Scientist: The target is a transcriptional repressor from an unclassified Chloroflexota bacterium, possibly just one domain of it.

Target sequence: MGQGQETPEDELRSAGLRVTEQRARVLEIIHSRGPHLGAEEIYAAAREDDADVSLATVYRTMRALRRAGLVELRFFGPDHTHEHYEATGGPEHYHFTCKRCGRVSEFETPVIERLREDLARRNRWDIRQAFFSLEGVCADCASGAEG

Starting minibinder, 74 residues: LSHMTKAQIRKALKFMKMLYKSLIEDYKQLQREFAAAKAAGDEREAAMARQDIREAIEEIRDVKAYIEELERAL

In silico complex, binder last:
Amino acid sequence: MGQGQETPEDELRSAGLRVTEQRARVLEIIHSRGPHLGAEEIYAAAREDDADVSLATVYRTMRALRRAGLVELRFFGPDHTHEHYEATGGPEHYHFTCKRCGRVSEFETPVIERLREDLARRNRWDIRQAFFSLEGVCADCASGAEG
Amino acid sequence: LSHMTKAQIRKALKFMKMLYKSLIEDYKQLQREFAAAKAAGDEREAAMARQDIREAIEEIRDVKAYIEELERAL
């Protein structure tokens, strides 16, 4: 949250959540540590600053933040079973799912990010999220040389 | 869960049971905070604590259900 917009406390307040220092710290960790954090990683980071923080505090904070739309739970892997938490409004990454083998590939592209920026500017929209997924046949399946 | 090995299930169970115990202790603390806020006449804090208690009950229920699912998969 270094963009001069909201502090973590302001985000919590705007979402109608009880503001606590521990909740604000958890949200800050998610924003600063980047995507794909598991619950154990968030807990470890929070304890670096406050050895008394409990696992329950982290877990409950994460659920409250997700319910309020401030973080997203994302699933990865062939059957979407690897869960991670990401702050909303961070860099978006997208998924391609092969309909043939079920493989899920993660990708980012400046093209979609530039599209979001252009639309926000042209329409003066405050674009908070973009959802984009592709389904098709991956290169391995498309080759047809499966033996 | 059908994608997880038994070793992965056991690791997840260990973590989730630790979380469950932590959630129970947190719930007890929230009840004490609610009672203290009521005794002090701090209705805003009492209302906020009561909301936290409602959420904690849901969380405990969800975690317990997942533990049972993991145990069935062993």
């Amino acid at each position: 949250m270094g963009q001069g917009q909201e502090t973590p406390e302001d985000e919590l307040r705007s979402a109608g959540l009880r503001v606590t220092e521990q909740r604000a710290r958890v949200l800050e960790i998610i924003h600063s540590r980047g995507p794909h954090l598991g619950a154990e990683e968030i807990y470890a980071a929070a304890r670096e600053d406050d050895a008394d923080v409990s696992l329950a505090t982290v877990y409950r904070t994460m659920r409250a933040l997700r319910r309020a739309g401030l973080v997203e739970l994302r699933f990865f892997g062939p059957d979407h079973t690897h869960e991670h938490y990401e702050a909303t409004g961070g860099p978006e990454h997208y998924h391609f799912t092969c309909k043939r083998c079920g493989r899920v590939s993660e990708f980012e592209t400046p093209v979609i990010e530039r599209l979001r920026e252009d639309l926000a500017r042209r329409n003066r929209w405050d674009i908070r999220q973009a959802f984009f997924s592709l389904e098709g046949v991956c290169a391995d399946c498309a080759s047809g040389a499966e033996g | 869960l059908s994608h997880m090995t038994k070793a992965q299930i056991r690791k997840a169970l260990k973590f989730m049971k630790m979380l469950y115990k932590s959630l129970i202790e947190d719930y007890k603390q929230l009840q004490r905070e609610f009672a203290a806020a009521k005794a002090a006449g701090d209705e805003r804090e009492a209302a906020m604590a009561r909301q936290d208690i409602r959420e904690a009950i849901e969380e405990i229920r969800d975690v317990k259900a997942y533990i049972e699912e993991l145990e069935r998969a062993l």

What is the site like?

Colleague: On the target, L55, A56 and Y59 offer a hydrophobic patch beside the helical arginines R23, R60, R63 and R67, with R18 on a loop. The binder meets this surface with two helices. All structures and binding outcomes here are computed predictions, not measurements.

Scientist: Each trial changes the best binder so far, the template. What does D26→N do in the first helix?

Colleague: It is predicted to bind more tightly, and becomes the template. Binder D26 rests against target A56 and forms a salt bridge with R60. The neutral amide keeps the A56 contact but gives up the bridge, so the contacts don't explain the gain.

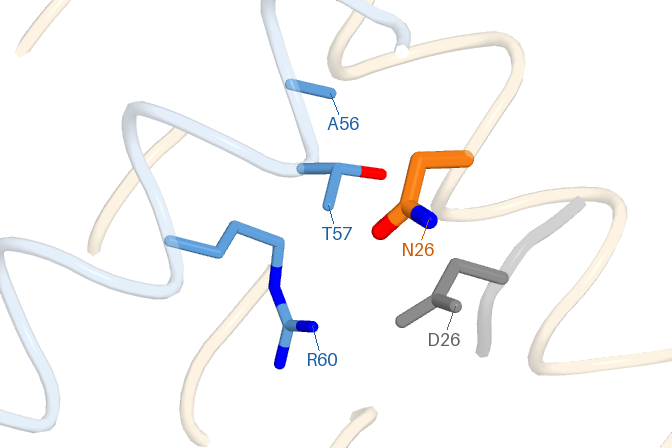
D26→N near target A56, T57 and R60, with the old side chain gray, the new one orange and target residues blue. Throughout, dashed lines are the polar contacts of just the one model drawn; the text counts only contacts that most of the models share.

Scientist: What about M4→Q, S22→I and E59→I together?

Colleague: The modelled interaction gets much weaker, with no reliable pose. In the template, the binder's loop residue M4 touches target T81, S22 hydrogen-bonds to the backbone of target A56, and E59 pairs with target R60. Isoleucine can make neither polar interaction, but no single swap can be blamed.

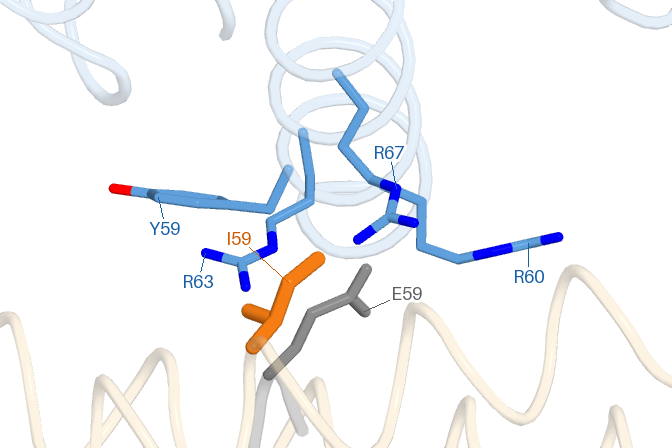
E59→I with target Y59, R60, R63 and R67.

Scientist: And Q8→Y, early in the first helix?

Colleague: Predicted binding is about unchanged, so the template stays. Binder Q8 has no lasting partner, while tyrosine reaches target H82. That peripheral contact seems to add little.

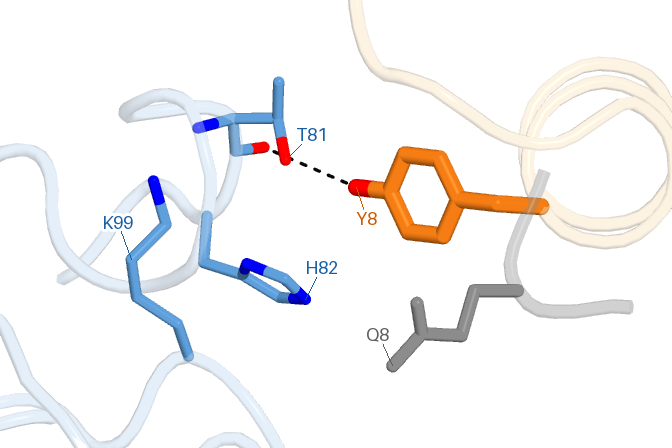
Q8→Y with target T81, H82 and K99.

Scientist: How does E59→D fare in the second helix?

Colleague: It scores level with the template and isn't kept. Binder E59 lies against target Y59, R60 and R63, forming a salt bridge with R60. The shorter aspartate extends the pairing to R63 and R67 but no longer packs against R60. Elsewhere, binder N26 and A56 engage target R60, while M4 leaves target T81. Extra charge pairing brings no net benefit here.

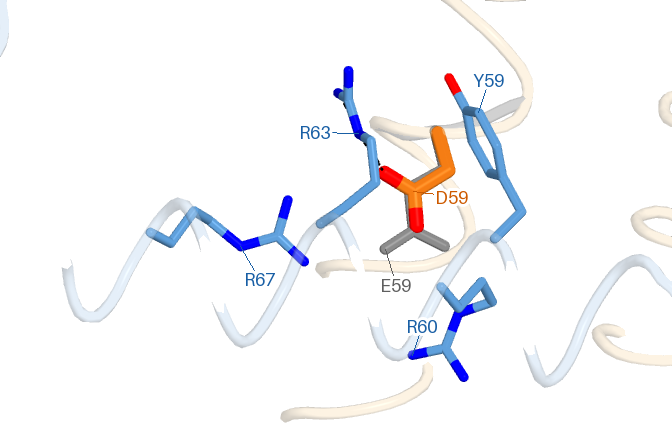
E59→D with target Y59, R60, R63 and R67, the old binder laid onto the new pose.

Scientist: What happens with L19→F?

Colleague: That swap is predicted to weaken binding sharply. Binder L19, in the first helix, nestles against target L55 and Y59, and with phenylalanine no dependable pose emerges. Both side chains are hydrophobic, so the larger, rigid ring probably doesn't fit.

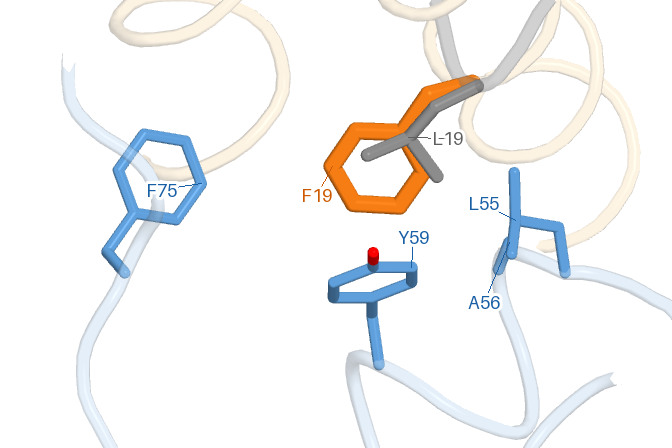
L19→F with target L55, A56, Y59 and F75.

Scientist: And E58→D, in the second helix?

Colleague: The modelled interaction holds steady, and the template stands. Neither acid keeps a consistent contact with the target in this design, which may be why shortening it matters little.

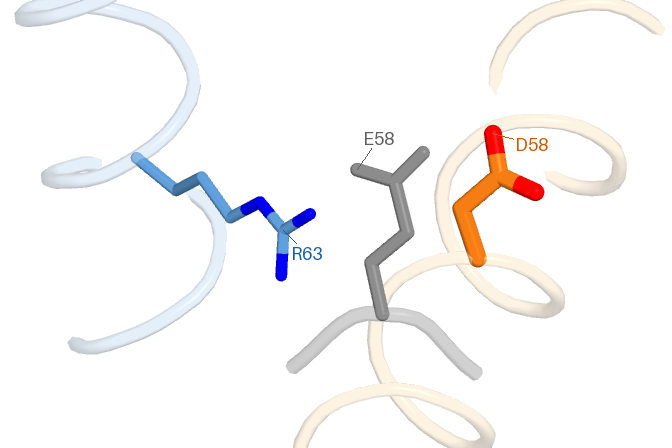
E58→D with target R63.

Scientist: What does E59→F give?

Colleague: The modelled interaction gets stronger, making this the new template. Phenylalanine gives up the salt bridge to target R60 but still lies against Y59, R60 and R63. An aromatic face can pack against tyrosine and arginine alike, which plausibly suits this pocket better than an acid.

Neighbors adjust too. Binder D52 gains a salt bridge to target R60, and N26 a hydrogen bond to it. Binder F15 shifts from target E40 to Y59, while L23 loses target Y59 and E55 loses target R67.

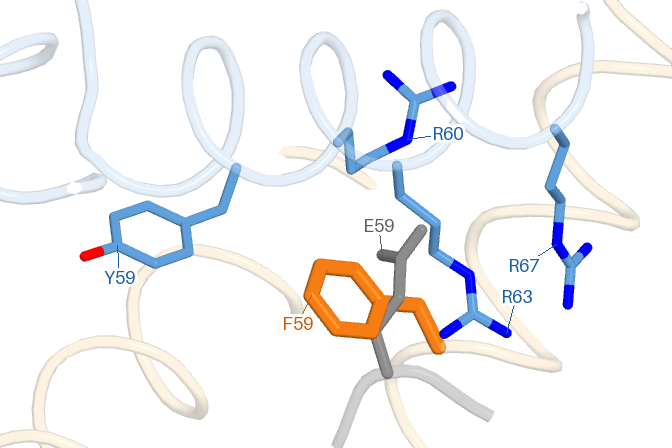
E59→F with target Y59, R60, R63 and R67.

Scientist: How about A56→S, on that same binder helix?

Colleague: It makes no real difference to predicted binding and is set aside. The alanine sits against target R60, which the more polar serine only grazes. Binder D52 loses its backbone hydrogen bond to R60, and E55 its bridges to target R60 and R63, so these look dispensable here.

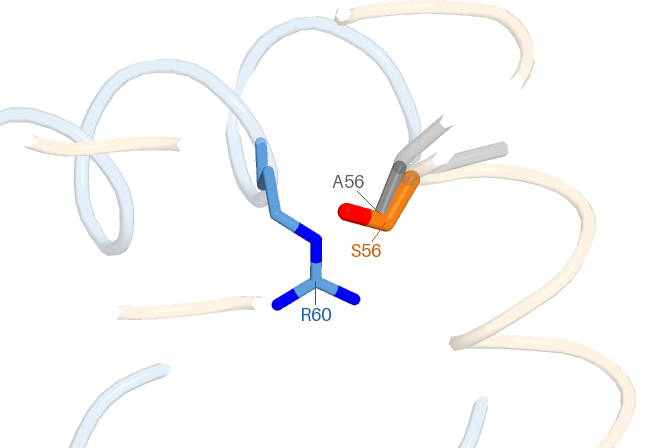
Binder A56→S with target R60.

Scientist: What if N26→Y, E55→D and F59→G come together?

Colleague: That design scores far below the template, and its placement is uncertain. Tyrosine adds bulk where binder N26 meets target A56 and R60. Aspartate shortens the reach of binder E55 toward target R60 and R63, and glycine removes the binder's F59 ring while favoring helices less. Any of these could contribute.

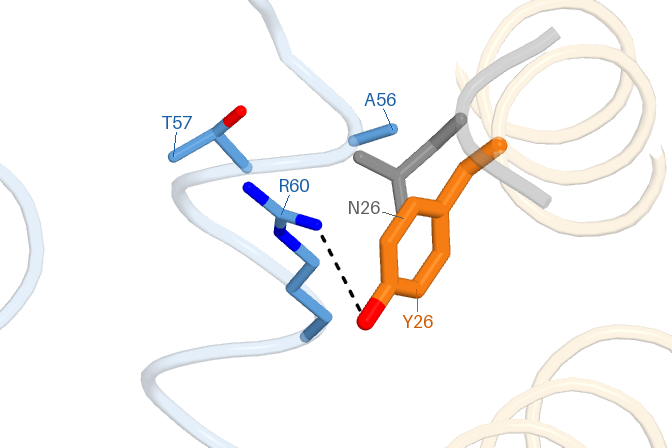
N26→Y with target A56, T57 and R60.

Scientist: And M18→D, M48→L and E58→L?

Colleague: The combination is predicted to bind about as well, and isn't adopted. Binder M18 leans on target L55, which aspartate hardly reaches. Leucine at binder 48 keeps target R18 but loses L17. Binder E58, which in this template pairs with target R63 and R67, becomes a leucine that just brushes R63. These contacts seem expendable, although the swaps could offset each other.

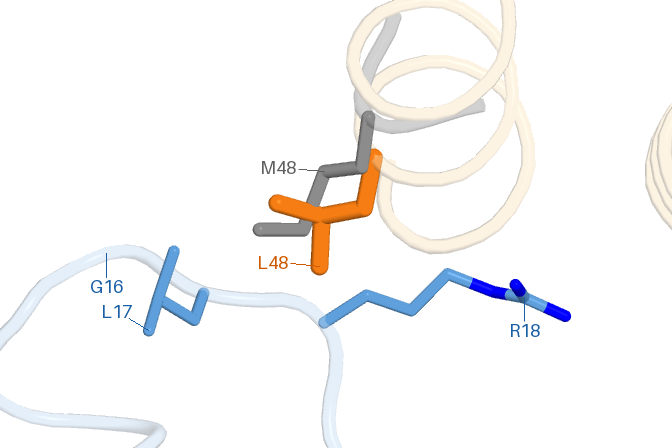
M48→L with target G16, L17 and R18.

Scientist: What comes of A49→E in the second helix?

Colleague: It is predicted to bind far more weakly. Binder A49 scarcely meets target R18, and glutamate forms a salt bridge with it. However, binder E33 loses its own bridge to R18, D52 stops packing against it, and E55 lets go of target R63. The new acid may compete for an arginine that already has partners.

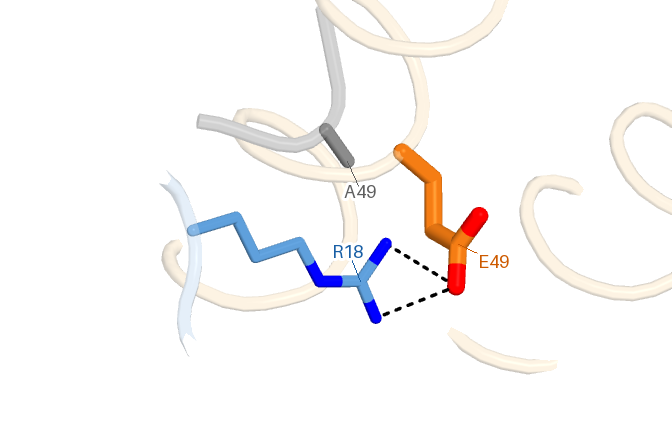
A49→E with target R18.

Scientist: And H3→A, in the binder's opening loop?

Colleague: Predicted binding barely moves, so the template remains. Neither side chain holds onto the target here, and a new hydrogen bond from binder Q8 to target D79 brings no evident advantage.

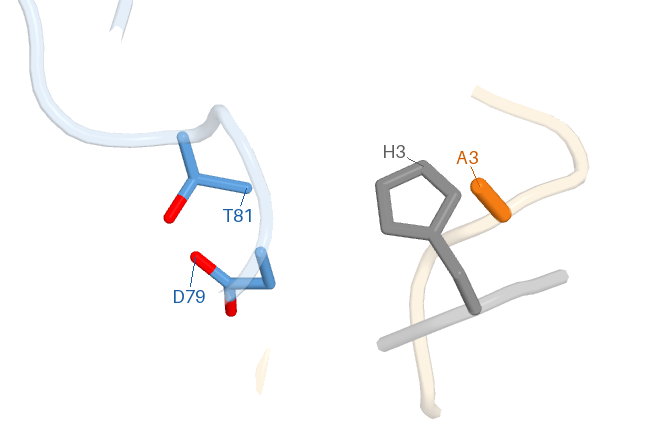
H3→A with target D79 and T81.

Scientist: What about Y27→H, R44→Y and A49→V?

Colleague: Together they are predicted to strengthen binding, and all three enter the template. Binder positions 27 and 44 make no sustained target contact before or after. Valine at 49 packs against target R18, adding nonpolar contact without a competing charge. Binder Q51 gains a hydrogen bond to the backbone of target G16, while D52 loses its backbone bond to target R60. Valine is a tempting explanation, but no trial isolates it, and the other swaps could act indirectly.

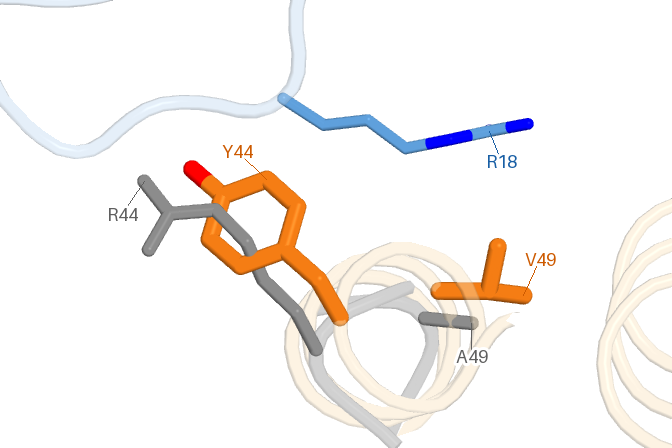
A49→V and R44→Y with target R18.

Scientist: How does L23→F do in the first helix?

Colleague: It scores well below the template, a large drop. Binder L23 fits against target A56 and R60, and the phenylalanine variant finds no convincing pose. The space probably cannot take a ring.

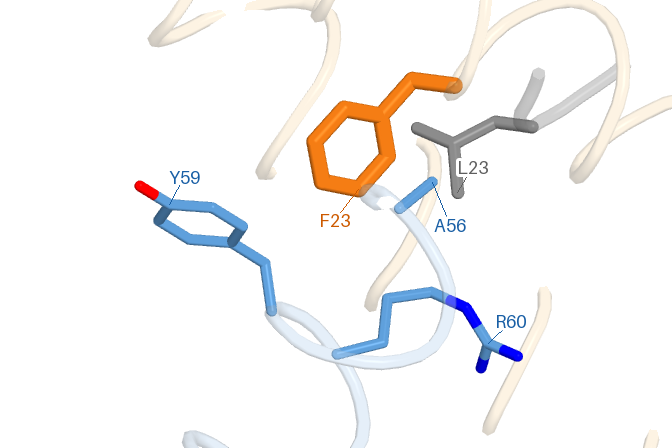
L23→F with target A56, Y59 and R60.

Scientist: And S22→R, D52→Y and F59→R together?

Colleague: The modelled interaction weakens greatly, leaving no trustworthy pose. The binder loses the small S22 beside target A56, the D52 charge that pairs with target R18, R23 and R60, and the F59 ring. Adding arginines opposite an arginine-rich surface probably causes repulsion as well, though the effects can't be separated.

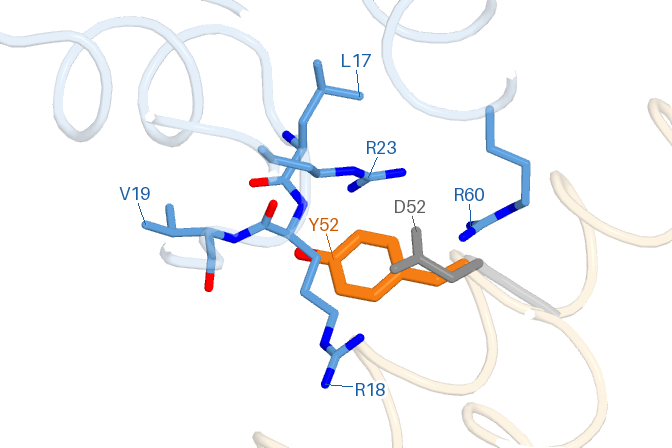
D52→Y with target L17, R18, V19, R23 and R60, the variant laid onto the earlier design's pose.

Scientist: What does L23→Y do?

Colleague: It is predicted to bind much more weakly. Where leucine packs against target A56 and R60, tyrosine touches A56 and Y59 and hydrogen-bonds to the R60 backbone. Binder L30 now reaches target R60, but E55 trades target R60 and R63 for R67, and Q51 loses target G16. As with phenylalanine, the bulk seems to disturb the fit.

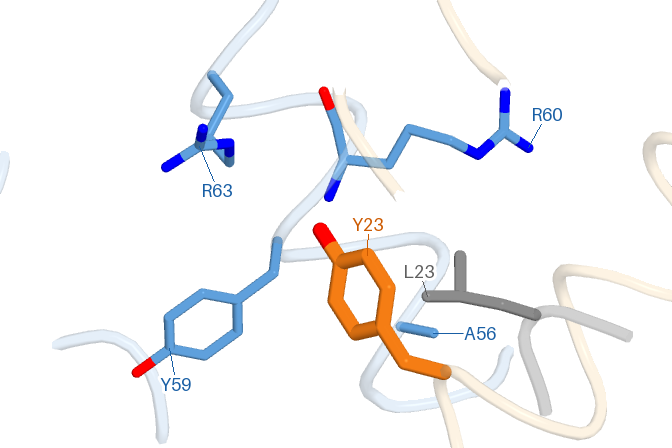
L23→Y with target A56, Y59, R60 and R63.

Scientist: Which design is best overall?

Colleague: The one carrying D26→N, Y27→H, R44→Y, A49→V and E59→F. It is predicted to bind far more tightly than the start, with a confidently modelled interface.

Its sequence: LSHMTKAQIRKALKFMKMLYKSLIENHKQLQREFAAAKAAGDEYEAAMVRQDIREAIEFIRDVKAYIEELERAL

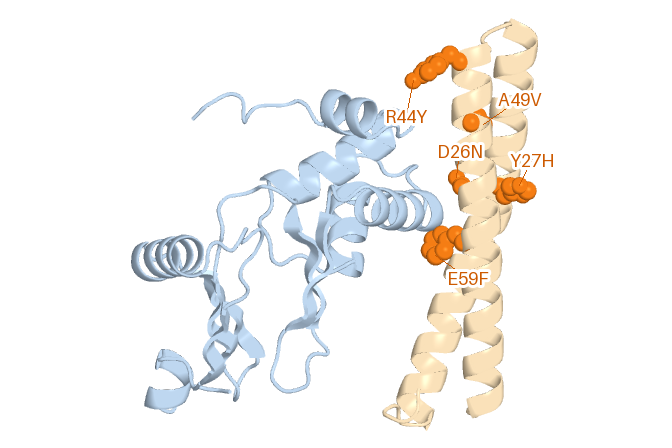
The final complex, with the target pale blue, the binder pale orange and side chains that differ from the start as orange spheres.

Scientist: So what does this target want from a binder?

Colleague: The predictions favor a snug hydrophobic core. Binder F15 and L19 cover target L55 and Y59, and L23 meets target A56 and R60, with leucine preferred at both 19 and 23. Binder 59 does better with phenylalanine than with an acid, and 26 with asparagine than with aspartate. The small S22 bonds to the target's A56 backbone, though it is never changed alone.

Around that core, the best model pairs binder E33, E45, D52 and E55 with the target's arginines, D52 reaching R18, R23 and R60, and places valine at binder 49 against target R18. Binder positions 3, 8, 56 and 58 tolerate the swaps tried. The predictions argue against aromatic rings at binder 19 or 23, glutamate at 49 and, more tentatively, positive charges facing the site. Even on this arginine-rich surface, they favor good packing over simply adding salt bridges.